Mutating a minibinder against a ribbon-helix-helix antitoxin

Our target is a ribbon-helix-helix domain protein from Actinomycetaceae, the antitoxin component of a toxin-antitoxin system.

Here is its sequence: MLTYNELTRGGTMDRDSLYDAARQALSREGHEDGGPGFRLDCVDAVTRWVVAVAVEKAAATTLLDADIQGASTVEDLVDLADVQTQAADRRAGA

And here is the minibinder we start from: MEEEEEEIKKELEKELLKLFKELKELVKEYAANGGSEELKKEIKKLVKRMKEILRKLFEFRAEPRKRVREAIRFIQDAMDIIQ

The two are predicted to dock like this:
Amino acid sequence: MLTYNELTRGGTMDRDSLYDAARQALSREGHEDGGPGFRLDCVDAVTRWVVAVAVEKAAATTLLDADIQGASTVEDLVDLADVQTQAADRRAGA
Amino acid sequence: MEEEEEEIKKELEKELLKLFKELKELVKEYAANGGSEELKKEIKKLVKRMKEILRKLFEFRAEPRKRVREAIRFIQDAMDIIQ
């Protein structure tokens, strides 16, 4: 039924801002190529958790620990944060 | 064997939280003293030690406790403050 979402593009948090937070965190950890496809399952756990916490901060949400450990890419983390912020907003309808 | 692992994990968490407390004090001092380069270097050194402890903790594949997650968040805040 939701064939077009005239109100969802400007939701609670811009996905670009989430990607910027992740990229900045990865840069601090020595990874200059931190884009949406960056593989979080190929780096050490400290890097993964620092990136996850940066995304949580930018999205003003708290991700489940199991979801953070299971995320394969930066895009996966951003998708999780986006879903959680949208779920928090559903109370008001879209 | 699990007993040794649990003791090591507890010791690492204890050390991390001690360093987190010290980091809070250093950042407070840094802000109060107008950004001393000496304090900036001390903060970076402490953050490096905290990250080393975090790597060891994550080798246990245990979910980080709430306090450990708070420490990670504060590391990011500290680095933002000192640039």
């Amino acid at each position: 039924m939701l064939t077009y979402n005239e109100l969802t593009r400007g939701g609670t948090m811009d996905r670009d801002s989430l990607y910027d937070a992740a990229r900045q965190a990865l840069s601090r950890e020595g990874h200059e190529d931190g884009g949406p496809g960056f593989r979080l399952d190929c780096v050490d756990a400290v890097t993964r958790w620092v990136v996850a916490v940066a995304v949580e901060k930018a999205a003003a949400t708290t991700l489940l620990d199991a979801d953070i450990q299971g995320a394969s890419t930066v895009e996966d983390l951003v998708d999780l944060a986006d879903v959680q912020t949208q779920a928090a907003d559903r109370r008001a309808g879209a | 064997m699990e007993e040794e692992e649990e003791e090591i994990k507890k010791e690492l968490e204890k050390e991390l939280l001690k360093l987190f407390k010290e980091l809070k004090e250093l950042v407070k001092e840094y802000a109060a003293n107008g950004g001393s380069e000496e304090l900036k270097k001390e903060i970076k050194k402490l953050v490096k030690r905290m990250k080393e402890i975090l790597r060891k903790l994550f080798e246990f594949r245990a979910e980080p406790r709430k306090r450990v997650r708070e420490a990670i968040r504060f590391i990011q805040d500290a680095m933002d403050i000192i640039q």

Every structure and binding effect we discuss is computed, with nothing measured in a laboratory.

We begin with Q76W. In the starting design, our incumbent, Q76 on helix 3 hydrogen-bonds to the backbone of target V50 and rests against V50 and V53. When you put Q76W into the binder, predicted affinity roughly holds, and the incumbent stays. The tryptophan touches target A25, R28 and A54 instead, so new packing may simply offset the contacts it gives up.

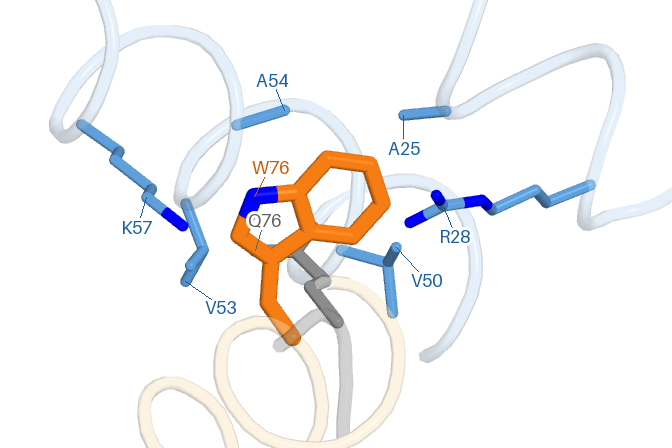
Binder mutation Q76W, with the old side chain gray, the new one orange, and target residues including A25, R28, V50 and A54 blue. Each close-up shows one of several predicted models, with close polar atoms joined by dashes; the text follows the consensus of the predictions, so the two can differ.

Next is R55F, on helix 2. Binder R55 forms a salt bridge with target D44 and leans on V46. The model says R55F weakens the interface, and it cannot place this candidate reliably. Phenylalanine has no charge to offer D44, a plausible cause.

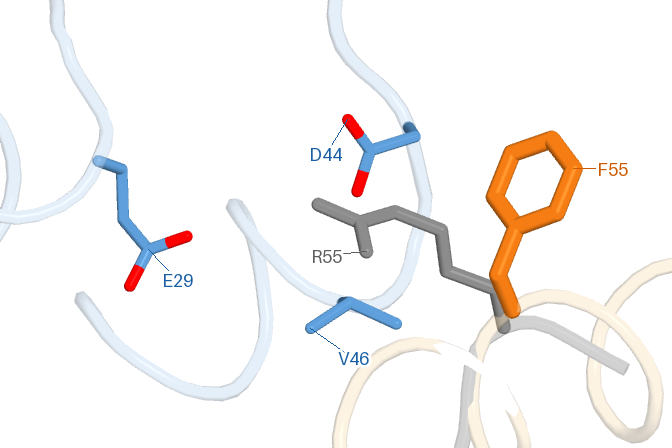
Binder mutation R55F beside target E29, D44 and V46.

R73Y replaces a helix 3 arginine that touches target V53 and pairs with E56. Its predicted binding is about on par with the incumbent's, so we keep arginine. The tyrosine retains V53, reaches target K57 and hydrogen-bonds to E56. Apparently a ring with a polar tip can stand in for this salt bridge.

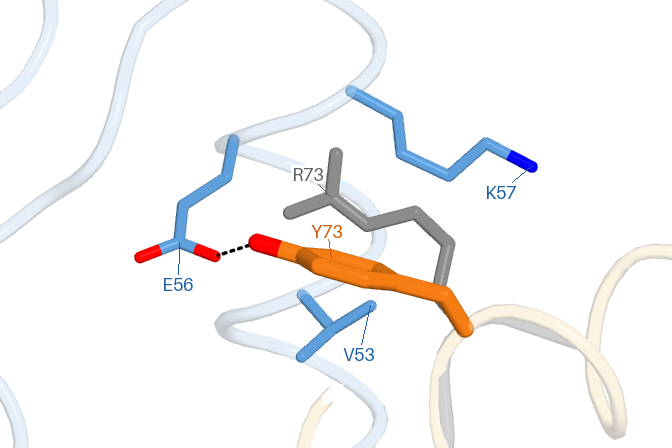
Binder mutation R73Y beside target V53, E56 and K57.

One residue back, we have I72Y. The binder's isoleucine nestles among target W49, V50 and V53. The computed binding call for I72Y is a loss. No dependable complex emerges, but tyrosine may be too long and too polar for this hydrophobic patch.

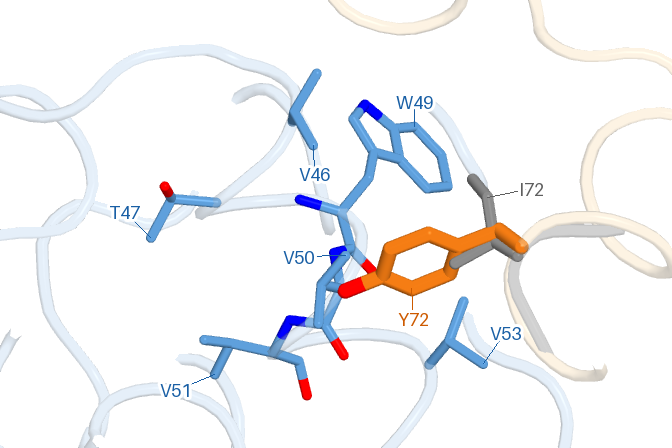
The I72Y variant laid onto the incumbent's pose, near target W49, V50 and V53.

Now consider F58D, on helix 2, where the binder's phenylalanine covers target A45, V46 and W49. The F58D variant shows poorer predicted binding. Its position on the target is uncertain. Aspartate removes a broad nonpolar surface and brings a charge that is costly to bury, and either could hurt.

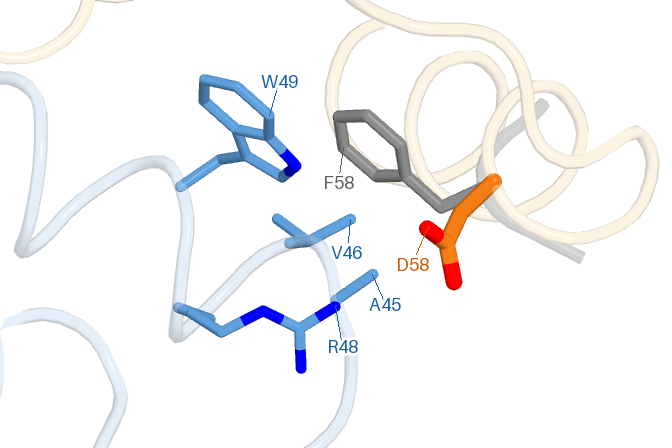
Binder mutation F58D beside target A45, V46, R48 and W49.

A turn away is L54E, at a binder leucine that only grazes target V46. This candidate should, by prediction, bind less tightly than the incumbent. It has no convincing placement, and so faint a contact hardly explains the loss. Perhaps leucine supports the binder's fold, or a charge is unwelcome beside the hydrophobic patch.

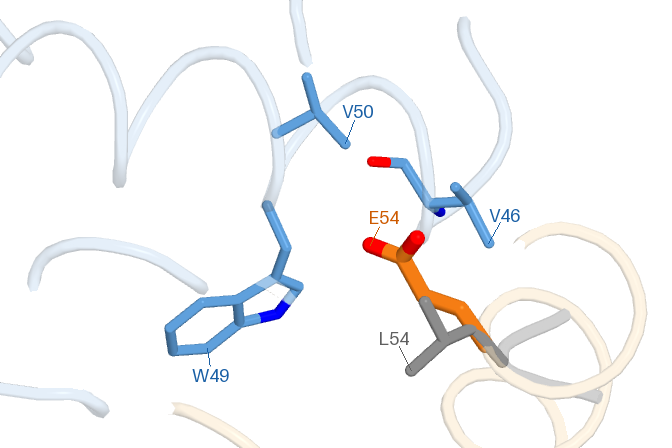
The L54E variant laid onto the incumbent's pose, near target V46, W49 and V50.

R55V returns us to the binder arginine that meets target D44 and V46. When you put valine there, predicted affinity falls. The model settles on no clear arrangement. A small hydrophobic residue now fares like a large one, which suggests that the missing charge matters more than size.

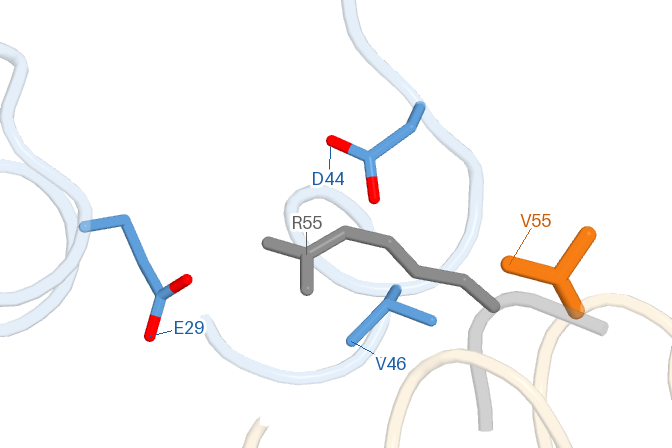
Binder mutation R55V beside target E29, D44 and V46.

On helix 3, D77L replaces the binder aspartate that forms a salt bridge with target K57. The model says D77L weakens the interface. We get no trustworthy contacts to inspect, but leucine cannot balance the lysine's charge, and that is the likely cost.

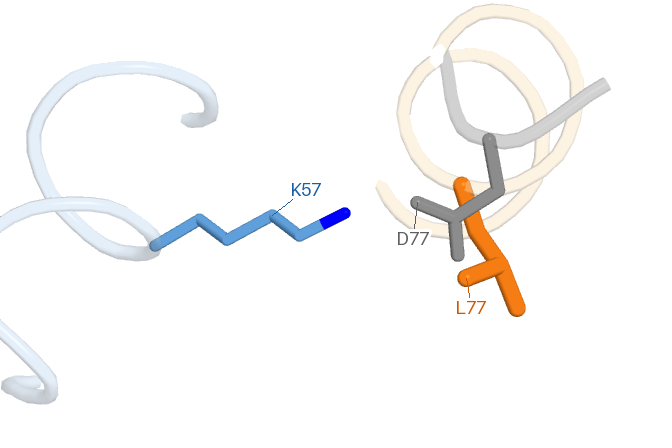
Binder mutation D77L beside target K57.

D77K gives that same partner of target K57 the opposite charge. Its computed binding is weaker than the incumbent's, and its docking is unresolved. Two lysines may repel each other, though the simplest reading of both mutations here is that the salt bridge matters.

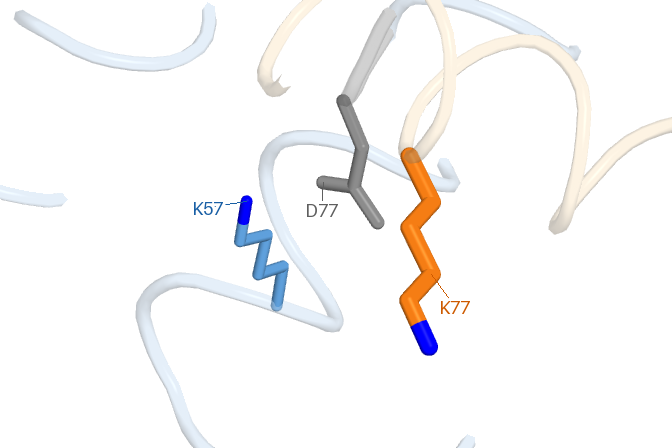
Binder mutation D77K beside target K57.

P64W takes us to the loop between binder helices 2 and 3, where proline lies against target W49. The predicted binding call is a loss. With no reliable structure, we can only suppose that the bulky tryptophan crowds this edge of the interface or distorts the loop.

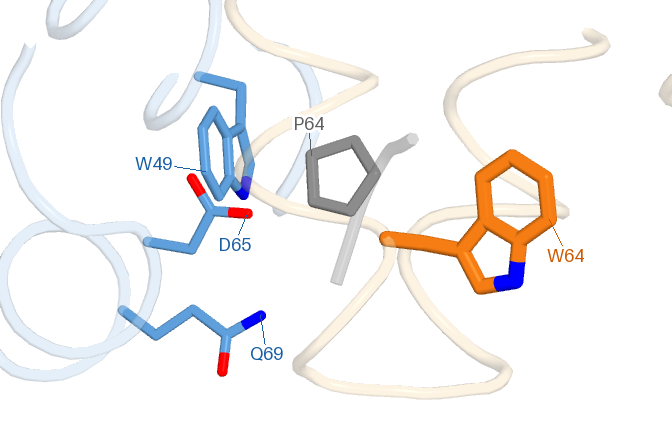
The P64W variant laid onto the incumbent's pose, near target W49, D65 and Q69.

With I72P we revisit the binder's contact with target W49, V50 and V53. The variant shows poorer modelled binding and finds no definite seat. Proline lacks the backbone hydrogen that a helix needs, so it probably disturbs helix 3 while also giving up the isoleucine's fit.

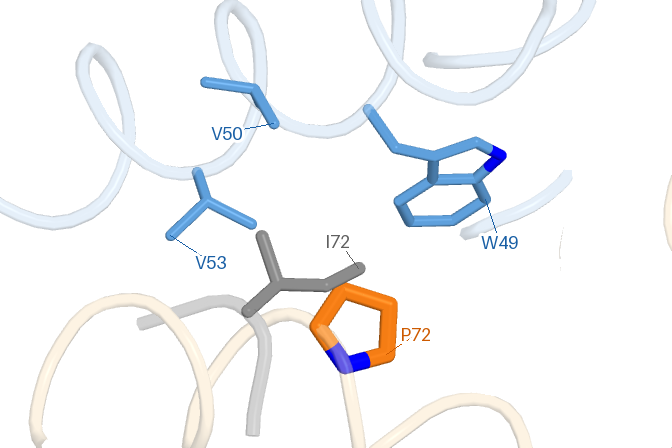
Binder mutation I72P beside target W49, V50 and V53.

V27A trims a valine on binder helix 1 that has no consistent contact with the target. We expect this variant to bind about as well as the incumbent, which stays. Alanine makes no lasting contact either, and the fold seems to tolerate the smaller side chain.

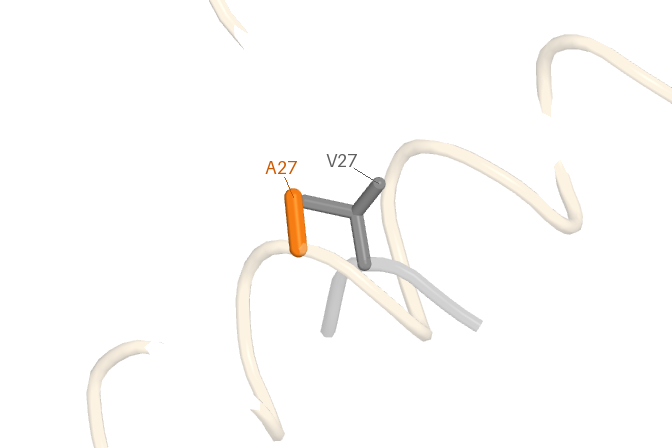
Binder mutation V27A, with no target residue near enough to draw.

Back in the loop, P64D puts aspartate in place of the proline that touches target W49. When you make this mutation, predicted affinity rises sharply, and this candidate becomes the incumbent. Binder D64 only brushes target D65, and two like charges would not explain the gain. But notice its neighbour: binder R65 now lies against target W49. Replacing rigid proline with a small polar residue may let the loop rearrange, so the benefit could be indirect.

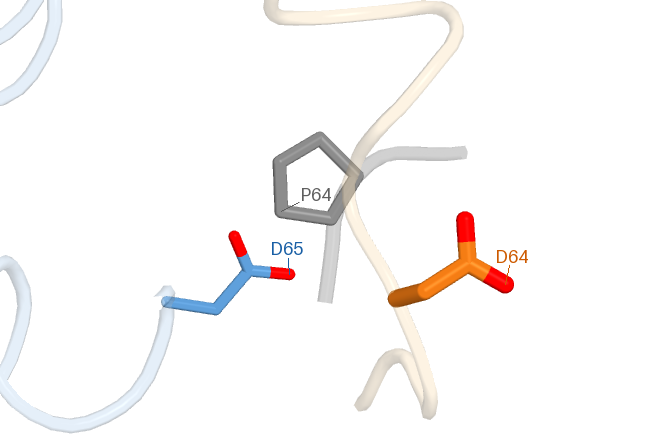
Binder mutation P64D near target D65, with the old binder laid onto the new pose.

Carrying P64D forward, we come to R69N on helix 3. Binder R69 touches target W49 and T62, forms salt bridges with E56 and D65, and hydrogen-bonds to the backbone of L63. The model says R69N greatly weakens the interface, leaving the binder's placement in doubt. Asparagine, short and neutral, presumably cannot hold that network together.

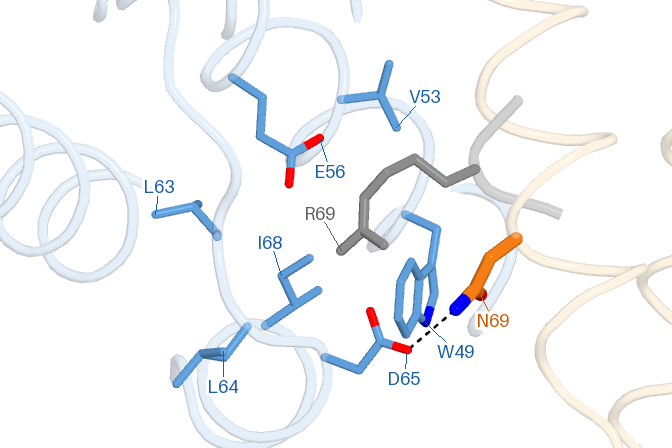
Binder mutation R69N among target W49, E56, L63 and D65.

R69K offers those same target partners, including acidic E56 and D65, a lysine. Its predicted binding is far weaker than the incumbent's, again without a credible complex. So positive charge alone seems insufficient. Arginine's flat guanidinium group can lie against an aromatic ring and donate hydrogen bonds across a wide span, a geometry lysine cannot copy.

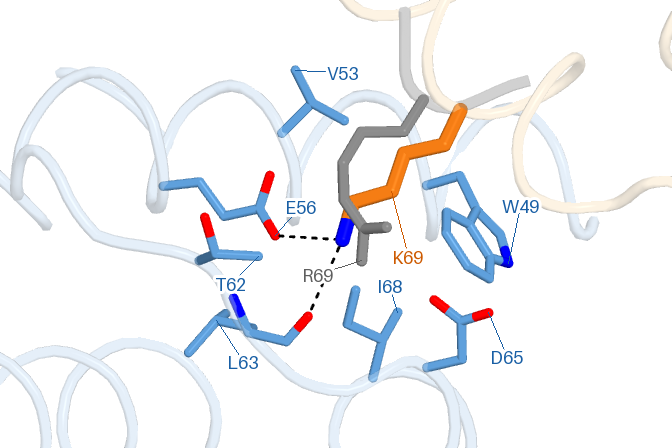
Binder mutation R69K among target W49, E56, T62, L63 and D65.

F58Y adds a hydroxyl to the binder ring that covers target A45, V46 and W49. The computed call is a large loss. Tyrosine keeps A45 and W49 and gains a hydrogen bond to target Q69, but it leaves V46, and binder R65 comes off target W49. Accommodating the hydroxyl may shift the surrounding packing, at a price the new bond cannot repay.

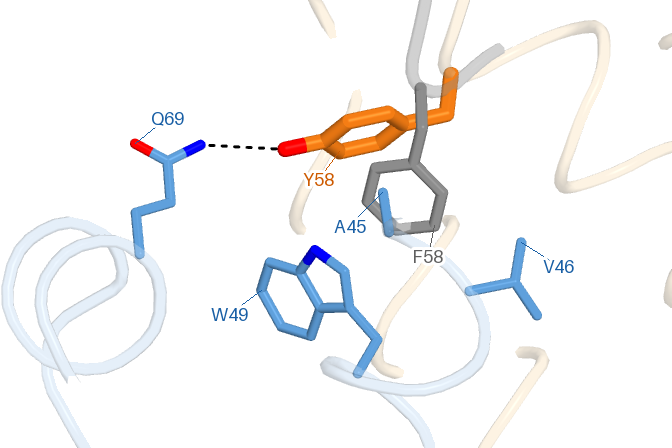
Binder mutation F58Y beside target A45, V46, W49 and Q69.

Now take Q76V. In the present incumbent, Q76 hydrogen-bonds to the backbone of target V50 and touches V53 and A54. The Q76V variant shows better predicted binding and becomes the incumbent. Valine gives up the hydrogen bond and keeps both nonpolar neighbours. A compact hydrophobic residue probably suits them, being cheaper to bury than glutamine, whereas the much larger tryptophan, tried on the starting design, leaves V53 and brings no gain.

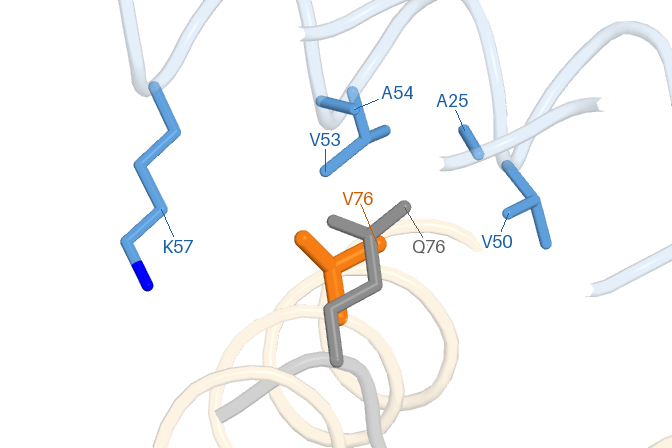
Binder mutation Q76V beside target V50, V53 and A54.

With P64D/Q76V in place, R55F comes up again. Binder R55 still pairs with target D44 and rests on V46. This candidate is expected to bind less tightly than the incumbent. This time we can see the ring touching D44, with both the salt bridge and the V46 contact gone. That supports our reading that this position needs a charged partner for D44.

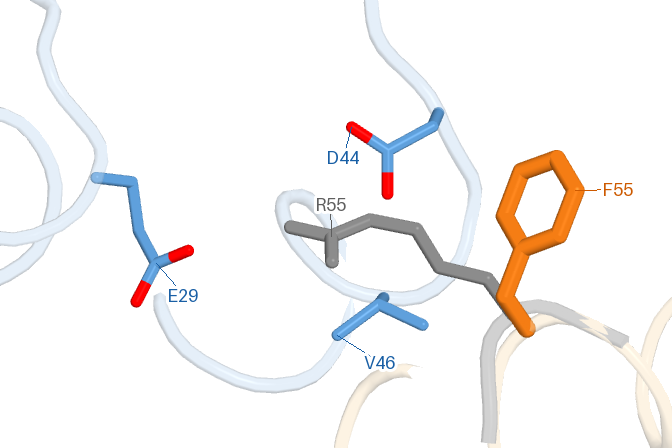
Binder mutation R55F near target E29, D44 and V46.

I72L swaps in an isomer where the binder's isoleucine meets target W49, V50 and V53. When you put leucine there, predicted affinity falls. Only the W49 contact survives. The two side chains match in size and are similarly hydrophobic, so the likely difference is shape: isoleucine branches next to the backbone, and that seems to fit the two target valines.

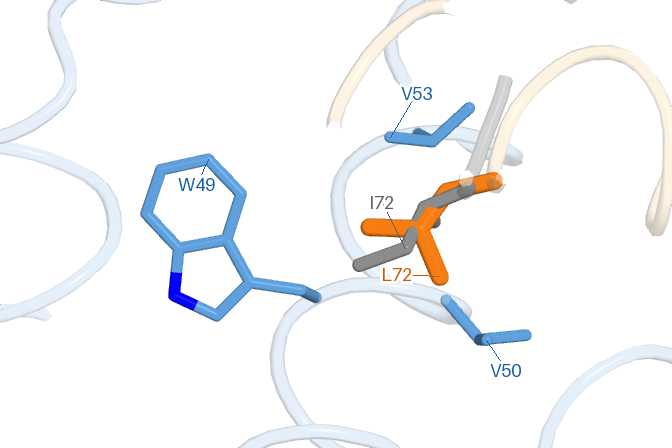
Binder mutation I72L beside target W49, V50 and V53.

The best design overall is therefore P64D/Q76V. It is predicted to bind far better than the starting design, and its interface is modelled with confidence.

Here is its sequence: MEEEEEEIKKELEKELLKLFKELKELVKEYAANGGSEELKKEIKKLVKRMKEILRKLFEFRAEDRKRVREAIRFIVDAMDIIQ

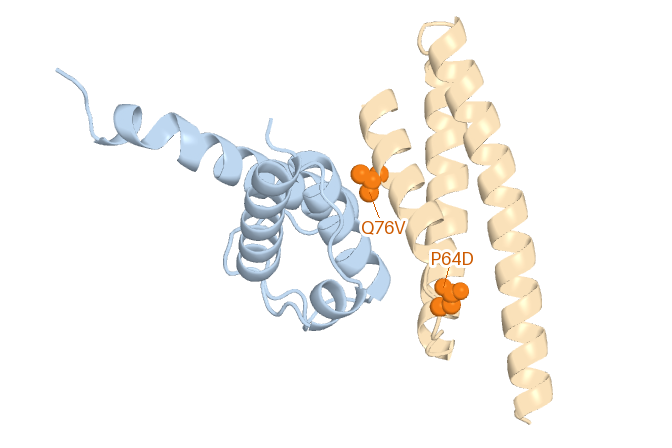
The whole final complex, with the target pale blue, the binder pale orange, and binder side chains D64 and V76 as orange spheres.

So what does this target want? The predictions favor a closely fitted hydrophobic centre, supplied by binder helices 2 and 3. That means phenylalanine at 58 against target A45, V46 and W49, isoleucine at 72 against W49, V50 and V53, and a compact valine at 76 against V53 and A54.

Around that centre, they favor complementary charges. Above all, keep binder R69, which links target W49, E56, D65 and the L63 backbone. Keep binder R55 opposite target D44, and binder D77 opposite target K57, while position 73 accepts arginine or tyrosine. In the final model, binder K51 also pairs with target E29, binder D80 with target R28 and K57, binder M79 touches target R28, and binder Q83 hydrogen-bonds to target Q24 and R28, though no mutation tests these.

In the binder's loop, the predictions favor aspartate at 64 over proline or bulky tryptophan. The reason remains uncertain, since the contact between binder R65 and target W49 is not evident in the final model. They disfavor acids at binder positions 54 and 58, hydrophobic residues at 55 and 77, a reversed charge at 77, and tyrosine or proline at 72. They also warn against assuming that similar residues are interchangeable, because F58Y, R69K and I72L all cost predicted binding.